Tuning a nanobody against L-rhamnose mutarotase

The target is L-rhamnose mutarotase from a Chloroflexota bacterium, an enzyme that interconverts the two anomers of rhamnose. The site is a mostly helical surface, and the binder is a 116-residue nanobody.

Target sequence: MKTYAQTINLQNDPDRIARYKLEHTRVWPEVLAQIKTIGIQQMKIWQVGNQLFMYLETDDDFDLKRDFGRVREDPRSVEWNRWMAEEFQERSPFATGDDWWAPMELAFDLKGALGEPTH

Starting nanobody: QVQLQESGGGLVQAGGSLRLSCVASGRTFSNNINVWFRQAPGKERKFVAAIEGGVTIYAESVKGRFTISRDNAKNTVHLQMNSLKPEDTAVYYCHSDDTIENEQYWGKGTQVTVSS

The two are predicted to dock like this:
Amino acid sequence: MKTYAQTINLQNDPDRIARYKLEHTRVWPEVLAQIKTIGIQQMKIWQVGNQLFMYLETDDDFDLKRDFGRVREDPRSVEWNRWMAEEFQERSPFATGDDWWAPMELAFDLKGALGEPTH
Amino acid sequence: QVQLQESGGGLVQAGGSLRLSCVASGRTFSNNINVWFRQAPGKERKFVAAIEGGVTIYAESVKGRFTISRDNAKNTVHLQMNSLKPEDTAVYYCHSDDTIENEQYWGKGTQVTVSS
């Protein structure tokens, strides 16, 4: 199991932020299925103000840069992602290519610091 | 411990109205996302309506007929269902997502039956 983090800001409008959260109570089944298909086992998105943090747990052979773009192999996932981007998000200045979310570097790992097996 | 209890279900003729209530005990709905889901026999649970901070969303099939509301003073969420159709027949579940504590709560459900 591998872990990743990404971040993005929402447009700083209270109603859009609330709407973004409400829409995530009814994510389209095709979007959920595609996330699982590309090798993501867990996805959690946290929010404070207009800031979002995404945590991922993935298959061992998953590579974020190589594989996350495979969500575009599903047309409904393309539509969902465009809607989220245009209606709710601000593209991160640290995002590259066609991505809107910025990948984050691991700054600290407690288990690694303790000499424990990481997974 | 939070417990959710739905009430207000029953049998109604098509075109009629029902009002569902969901009361929480133990903790308040403050800062929670509240959702109504429904499940028809042999089908998967489906989204109906949600509310957070005065903002609401609805499934397309119920928009204009159903209204979700929240009374924070009474720790209660309501679903007003008007112009009911036989396809609205289902068990209706109240759901509360405590987004600060990262805890989710479900009620046991209340049956709504709409006869033609």
């Amino acid at each position: 199991m591998k872990t990743y983090a990404q971040t993005i800001n929402l447009q700083n409008d209270p109603d859009r932020i609330a709407r973004y959260k409400l829409e995530h109570t009814r994510v389209w089944p095709e979007v959920l299925a595609q996330i699982k298909t590309i090798g993501i086992q867990q996805m959690k998105i946290w929010q404070v103000g207009n800031q979002l943090f995404m945590y991922l747990e993935t298959d061992d052979d998953f590579d974020l840069k190589r594989d996350f773009g495979r969500v575009r192999e599903d047309p409904r996932s393309v539509e969902w992602n465009r809607w989220m981007a245009e209606e709710f998000q601000e593209r991160s200045p640290f995002a590259t290519g066609d991505d809107w979310w910025a990948p984050m570097e691991l700054a600290f790992d407690l288990k690694g610091a303790l000499g424990e097996p990481t997974h | 411990q939070v417990q959710l209890q739905e009430s207000g279900g029953g049998l109604v003729q098509a075109g009629g109205s029902l009002r569902l209530s969901c009361v929480a005990s133990g903790r308040t709905f403050s800062n929670n996302i509240n959702v109504w889901f429904r499940q028809a026999p042999g089908k998967e649970r489906k989204f109906v309506a949600a509310i957070e901070g005065g903002v609401t969303i609805y499934a397309e099939s119920v928009k204009g007929r159903f209204t979700i509301s929240r009374d924070n003073a009474k720790n209660t969420v309501h679903l007003q269902m008007n112009s009911l159709k036989p396809e609205d027949t289902a068990v209706y579940y109240c759901h509360s997502d405590d987004t600060i504590e990262n805890e989710q709560y479900w009620g046991k459900g209340t049956q709504v039956t709409v006869s033609s």

Numbering runs sequentially along each chain, not by an antibody scheme. The structures and outcomes here are all computed, and none has been tested in the lab.

The nanobody starts out against target residues from D15 to T25 and the neighboring loop residue R26. Its contacts come from I33 and V35 in CDR1, F47 in the framework, and E52, V55, I57 and Y58 in CDR2. Each variant is built from, and compared with, the best design so far, called the parent.

1. Problem: Is A50S predicted to help or harm the complex? Solution: It harms it. A50 in CDR2 grazes target L22 and T25, and with serine the model cannot settle on a binding pose. A hydroxyl may be awkward to bury beside leucine. The parent stays.

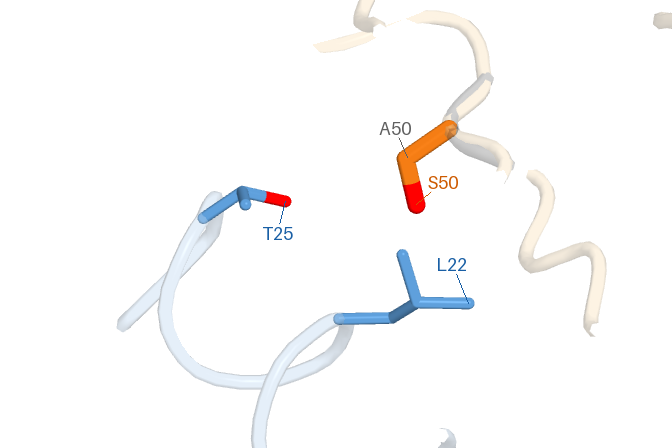
A50S laid onto the parent's pose near target L22 and T25, with the old side chain gray, the new one orange and target residues blue. Only one of the repeated predictions is pictured each time, with dashes for its possible hydrogen bonds; only those that persist from model to model count as bonds in the text.

2. Problem: How does predicted affinity change with N102A? Solution: It holds steady. N102 in CDR3 only brushes target K44, and alanine makes no consistent contact, so little seems to be at stake in this parent. The mutation is not kept.

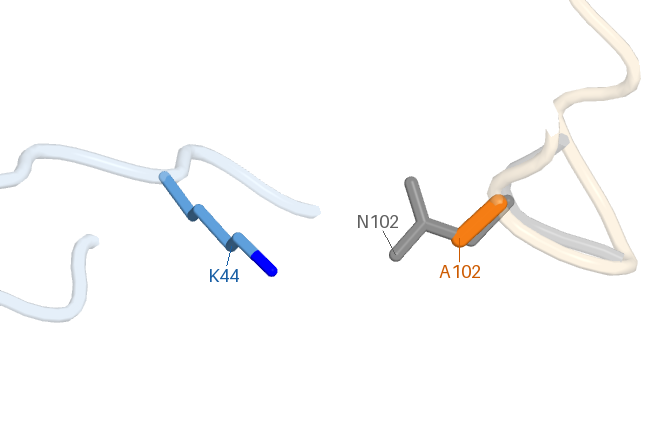
N102A beside target K44.

3. Problem: Does predicted binding go down after I33N? Solution: Yes, it does. I33 in CDR1 rests against target K21, while the asparagine variant has no reliable pose. Lysine has a long hydrocarbon stem, which probably suits isoleucine better than a polar amide. I33 stays.

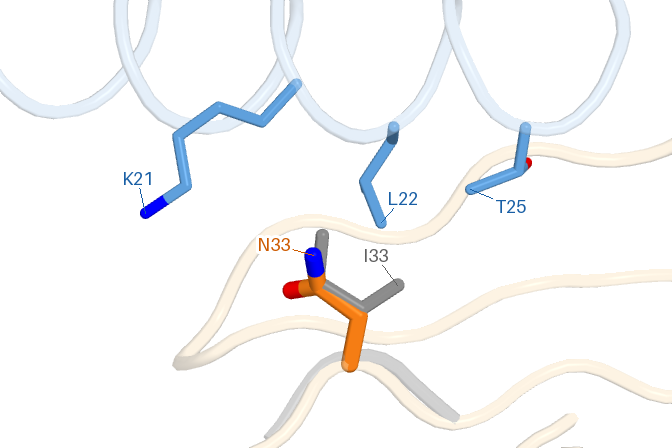
I33N laid onto the parent's pose, with target K21, L22 and T25.

4. Problem: How does the D97L variant compare with the parent in predicted affinity? Solution: It outperforms the parent. This CDR3 position trades a negative charge for a hydrophobic side chain, but neither residue consistently touches the target, so the contacts do not explain the gain. D97L is carried forward.

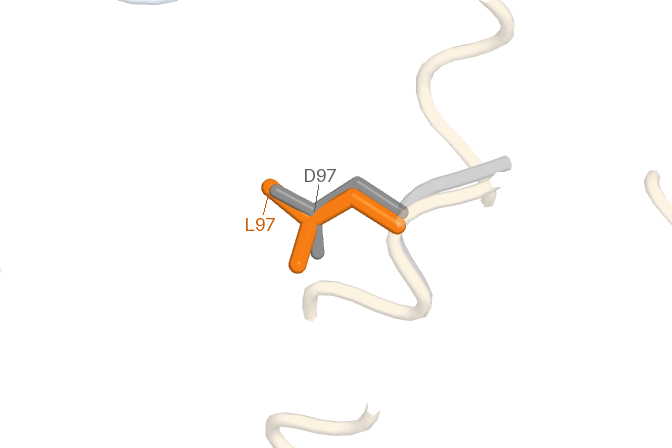
D97L, with no target residue close enough to draw.

5. Problem: Is E52W helpful or harmful to the modelled complex? Solution: Very harmful. E52 in CDR2 forms a salt bridge with target K21 and leans on L22. With tryptophan, the nanobody cannot be placed with confidence. The mutation removes the charge pair and adds a large ring that may not fit, and it is dropped.

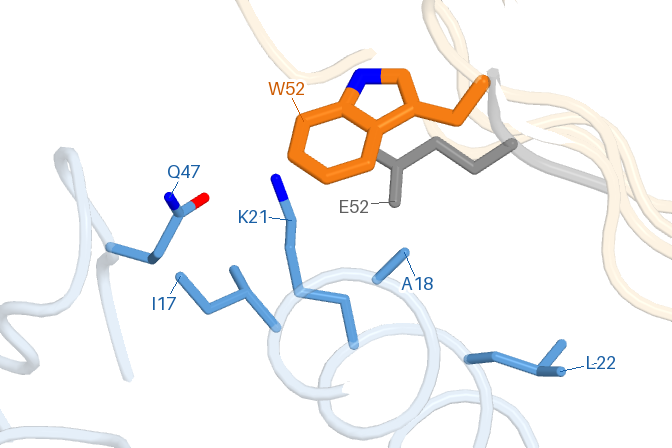
E52W with target I17, A18, K21, L22 and Q47.

6. Problem: What does Y58F do to predicted affinity? Solution: It leaves it about the same. This CDR2 residue makes a backbone hydrogen bond to target R26, and phenylalanine preserves it. The tyrosine hydroxyl therefore looks dispensable. The parent keeps Y58.

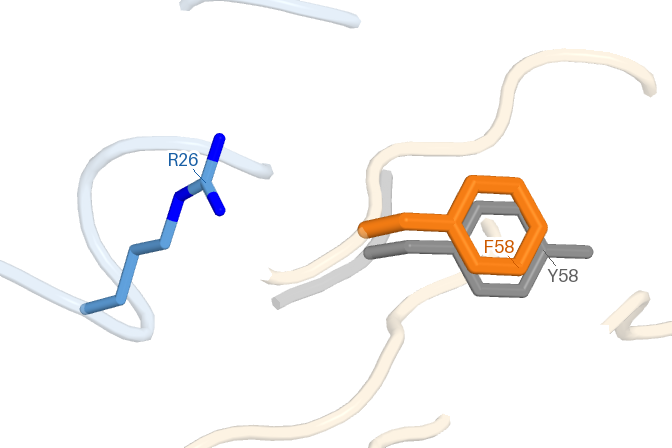
Y58F beside target R26.

7. Problem: After E52I, is binding expected to weaken? Solution: Yes, it weakens. Isoleucine gives up the salt bridge and sits against target A18, K21 and L22, but the pose shifts. Binder F47 and A50 gain contact with L22, and V55 leaves L22 and reaches P14. Meanwhile V35 loses target T25 and F47 loses R26. The new packing apparently does not repay these losses, and E52 stays.

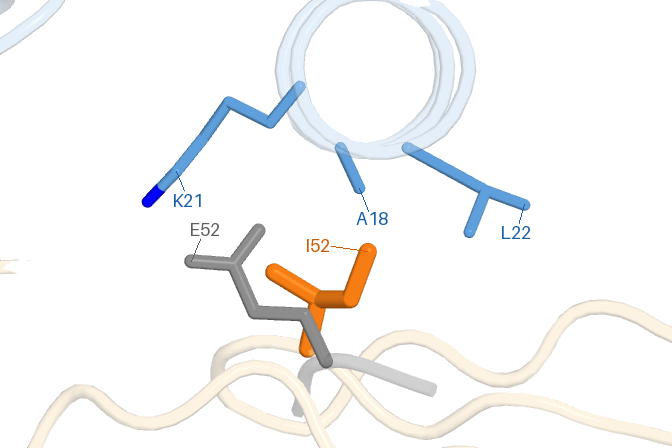
E52I with target A18, K21 and L22.

8. Problem: How does I57D measure up to the parent in predicted affinity? Solution: It falls far short. I57 in CDR2 lies across target L22, E23 and R26, and the aspartate variant has no dependable pose. Aspartate likely sacrifices hydrophobic contact with L22 while bringing a negative charge near E23. I57 stays.

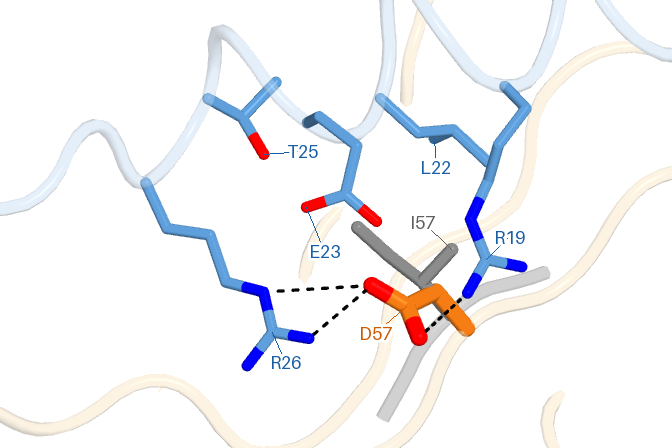
I57D with target R19, L22, E23, T25 and R26.

9. Problem: Does I51D help or harm the predicted complex? Solution: It harms it. Both the old and new CDR2 residues just skim target L22, so the contacts offer no explanation. Isoleucine here usually points into a nanobody's own core, where a charge could be disruptive. The mutation is discarded.

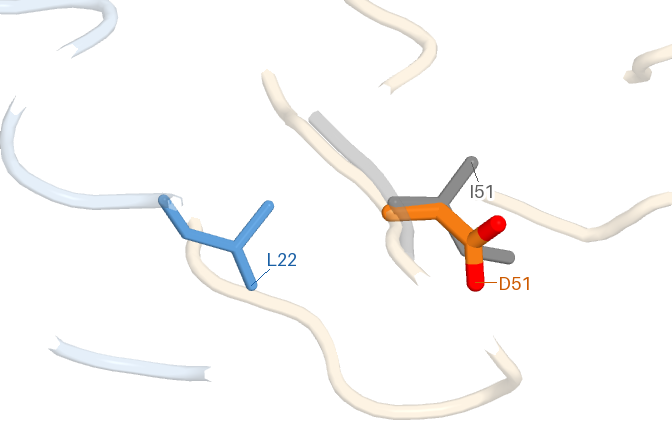
I51D near target L22.

10. Problem: How does predicted affinity respond to I51L and E52I together? Solution: It falls sharply. In the parent, I51 skims target L22 while E52 pairs with K21 and touches L22, but the double variant has no trustworthy pose. E52I is already unfavorable alone. I51L may add to the damage, though it is not tested separately. Neither is kept.

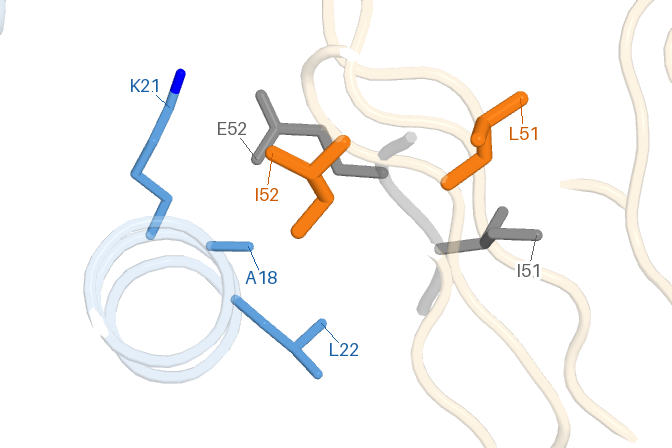
I51L and E52I with target A18, K21 and L22.

11. Problem: Does predicted binding drop after N31S and E52L? Solution: No, it goes up instead. Position 31 in CDR1 makes no lasting target contact before or after. L52 replaces the salt bridge with packing against target A18, K21 and L22, and binder V55 picks up D15, a contact the parent lacks. Leucine's fit is a plausible cause, but the two mutations arrive together, so neither can claim the credit alone. Both enter the new parent.

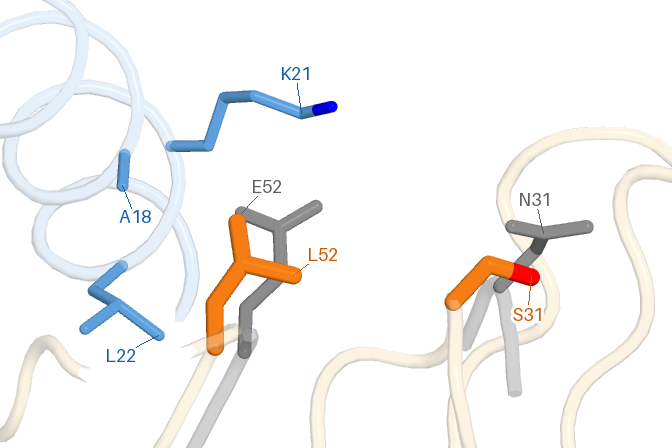
N31S and E52L, with target A18, K21 and L22.

12. Problem: How does the T99Q variant compare with the parent in predicted affinity? Solution: It matches the parent closely. T99 in CDR3 makes only glancing contact with target K21, whereas glutamine forms a hydrogen bond to it. That bond may do little more than replace bonds to water. T99 stays.

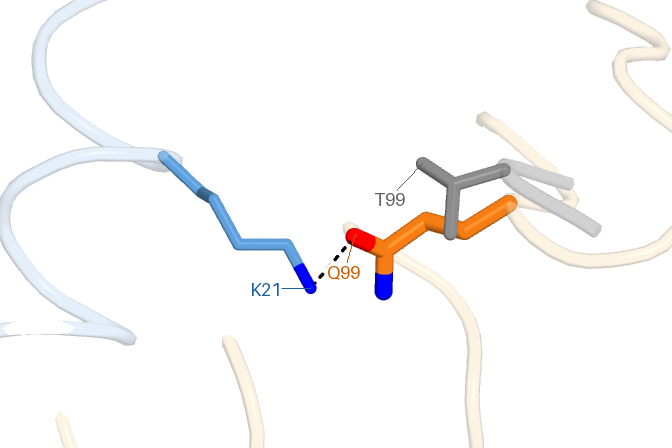
T99Q beside target K21.

13. Problem: Is L52K predicted to be helpful or harmful? Solution: Very harmful. Lysine still touches target K21 and L22, but it loses leucine's contact with A18 and puts a positive charge close to that of K21. The pose shifts, plausibly because the two charges repel. The parent keeps L52.

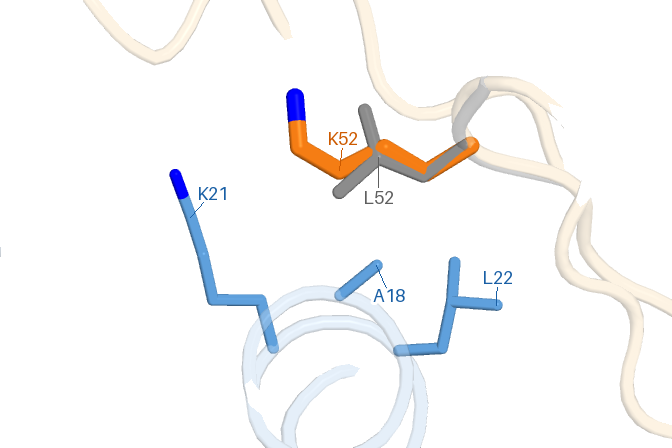
L52K with target A18, K21 and L22.

14. Problem: What change in predicted affinity follows I57Y? Solution: It falls steeply. Isoleucine's contacts with target L22, E23 and R26 give way to a complex the model cannot confidently arrange. With both aspartate and tyrosine faring badly, this position seems to need a compact, nonpolar side chain. I57 stays.

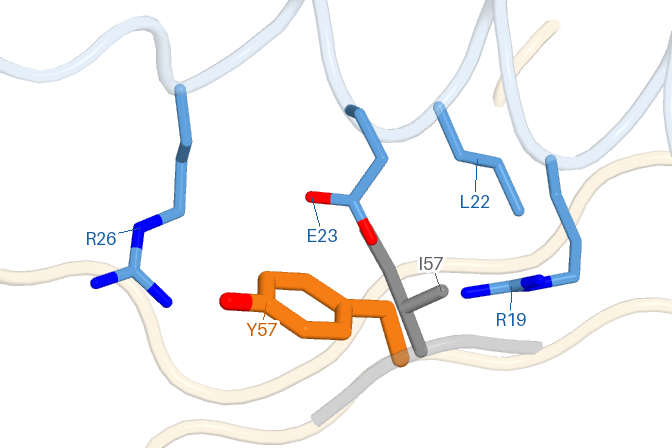
I57Y with target R19, L22, E23 and R26.

15. Problem: Is binding predicted to go down with L52V? Solution: Yes, and by a lot. Valine keeps target A18 and K21 but loses L22, and the pose shifts much as it does with E52I. Binder F47 and A50 move onto L22 and V55 reaches P14, while V35 loses T25, F47 loses R26 and V55 loses R19. Valine and isoleucine both branch right next to the backbone, a shape that may fit here less well than leucine's. L52 stays.

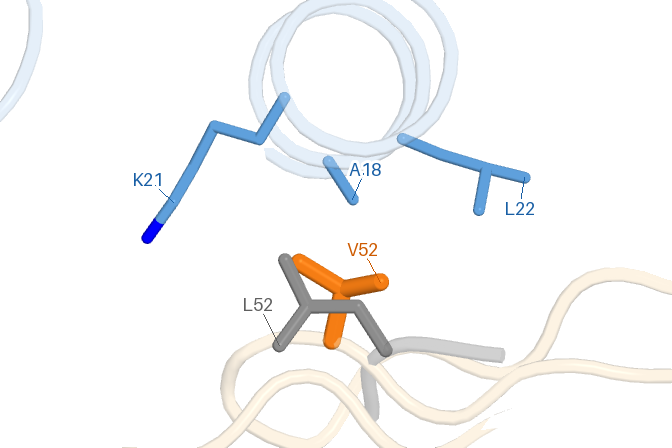
L52V with target A18, K21 and L22.

16. Problem: How does N102A, made on the current parent, compare with it in predicted affinity? Solution: It outperforms the parent. Here N102 has no persistent target contact, while alanine settles against W46 on a target strand. The small methyl group probably suits the aromatic ring. The same mutation is neutral in variant 2, before D97L, N31S and E52L, so its value appears to depend on the background. It is kept.

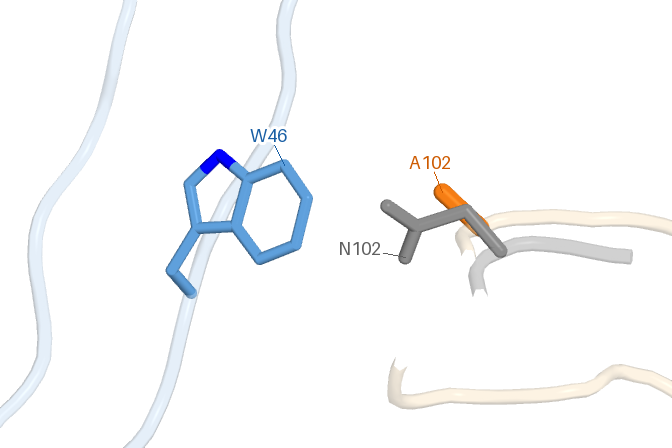
N102A beside target W46.

The best design overall is variant 16, carrying N31S, E52L, D97L and N102A. It is predicted to bind far better than the starting nanobody, and its interface is modelled with confidence.

Final nanobody: QVQLQESGGGLVQAGGSLRLSCVASGRTFSSNINVWFRQAPGKERKFVAAILGGVTIYAESVKGRFTISRDNAKNTVHLQMNSLKPEDTAVYYCHSLDTIEAEQYWGKGTQVTVSS

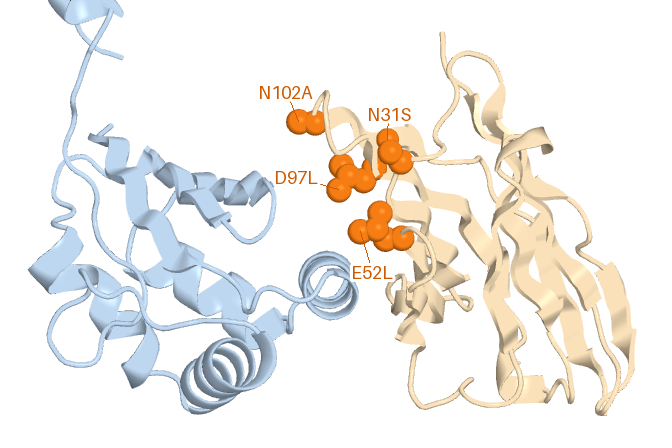
The final complex, with the target pale blue, the binder pale orange and the side chains that differ from the start as orange spheres.

So what does this target want? The predictions favor largely nonpolar side chains laid along its helix, with CDR2 gathered around target L22. Binder L52 covers A18, K21 and L22, V55 covers D15, A18, R19 and L22, and I57 covers L22, E23 and R26. Around them, I33 meets K21, V35 meets T25 and F47 meets R26. Position 58 supplies a backbone hydrogen bond to R26 as either tyrosine or phenylalanine. In the final background, a small alanine at 102 adds contact with W46. Leucine is also favored at binder position 97, for reasons the contacts do not reveal.

Shape appears to matter as much as hydrophobicity. At position 52 the best designs carry leucine, introduced together with S31, and the predictions argue against isoleucine, valine, tryptophan and lysine. They also disfavor asparagine at 33, serine at 50, aspartate at 51, and aspartate or tyrosine at 57. Although the site is rich in charged residues, the favored design does without the salt bridge to K21, and an added hydrogen bond to that lysine brings no predicted gain.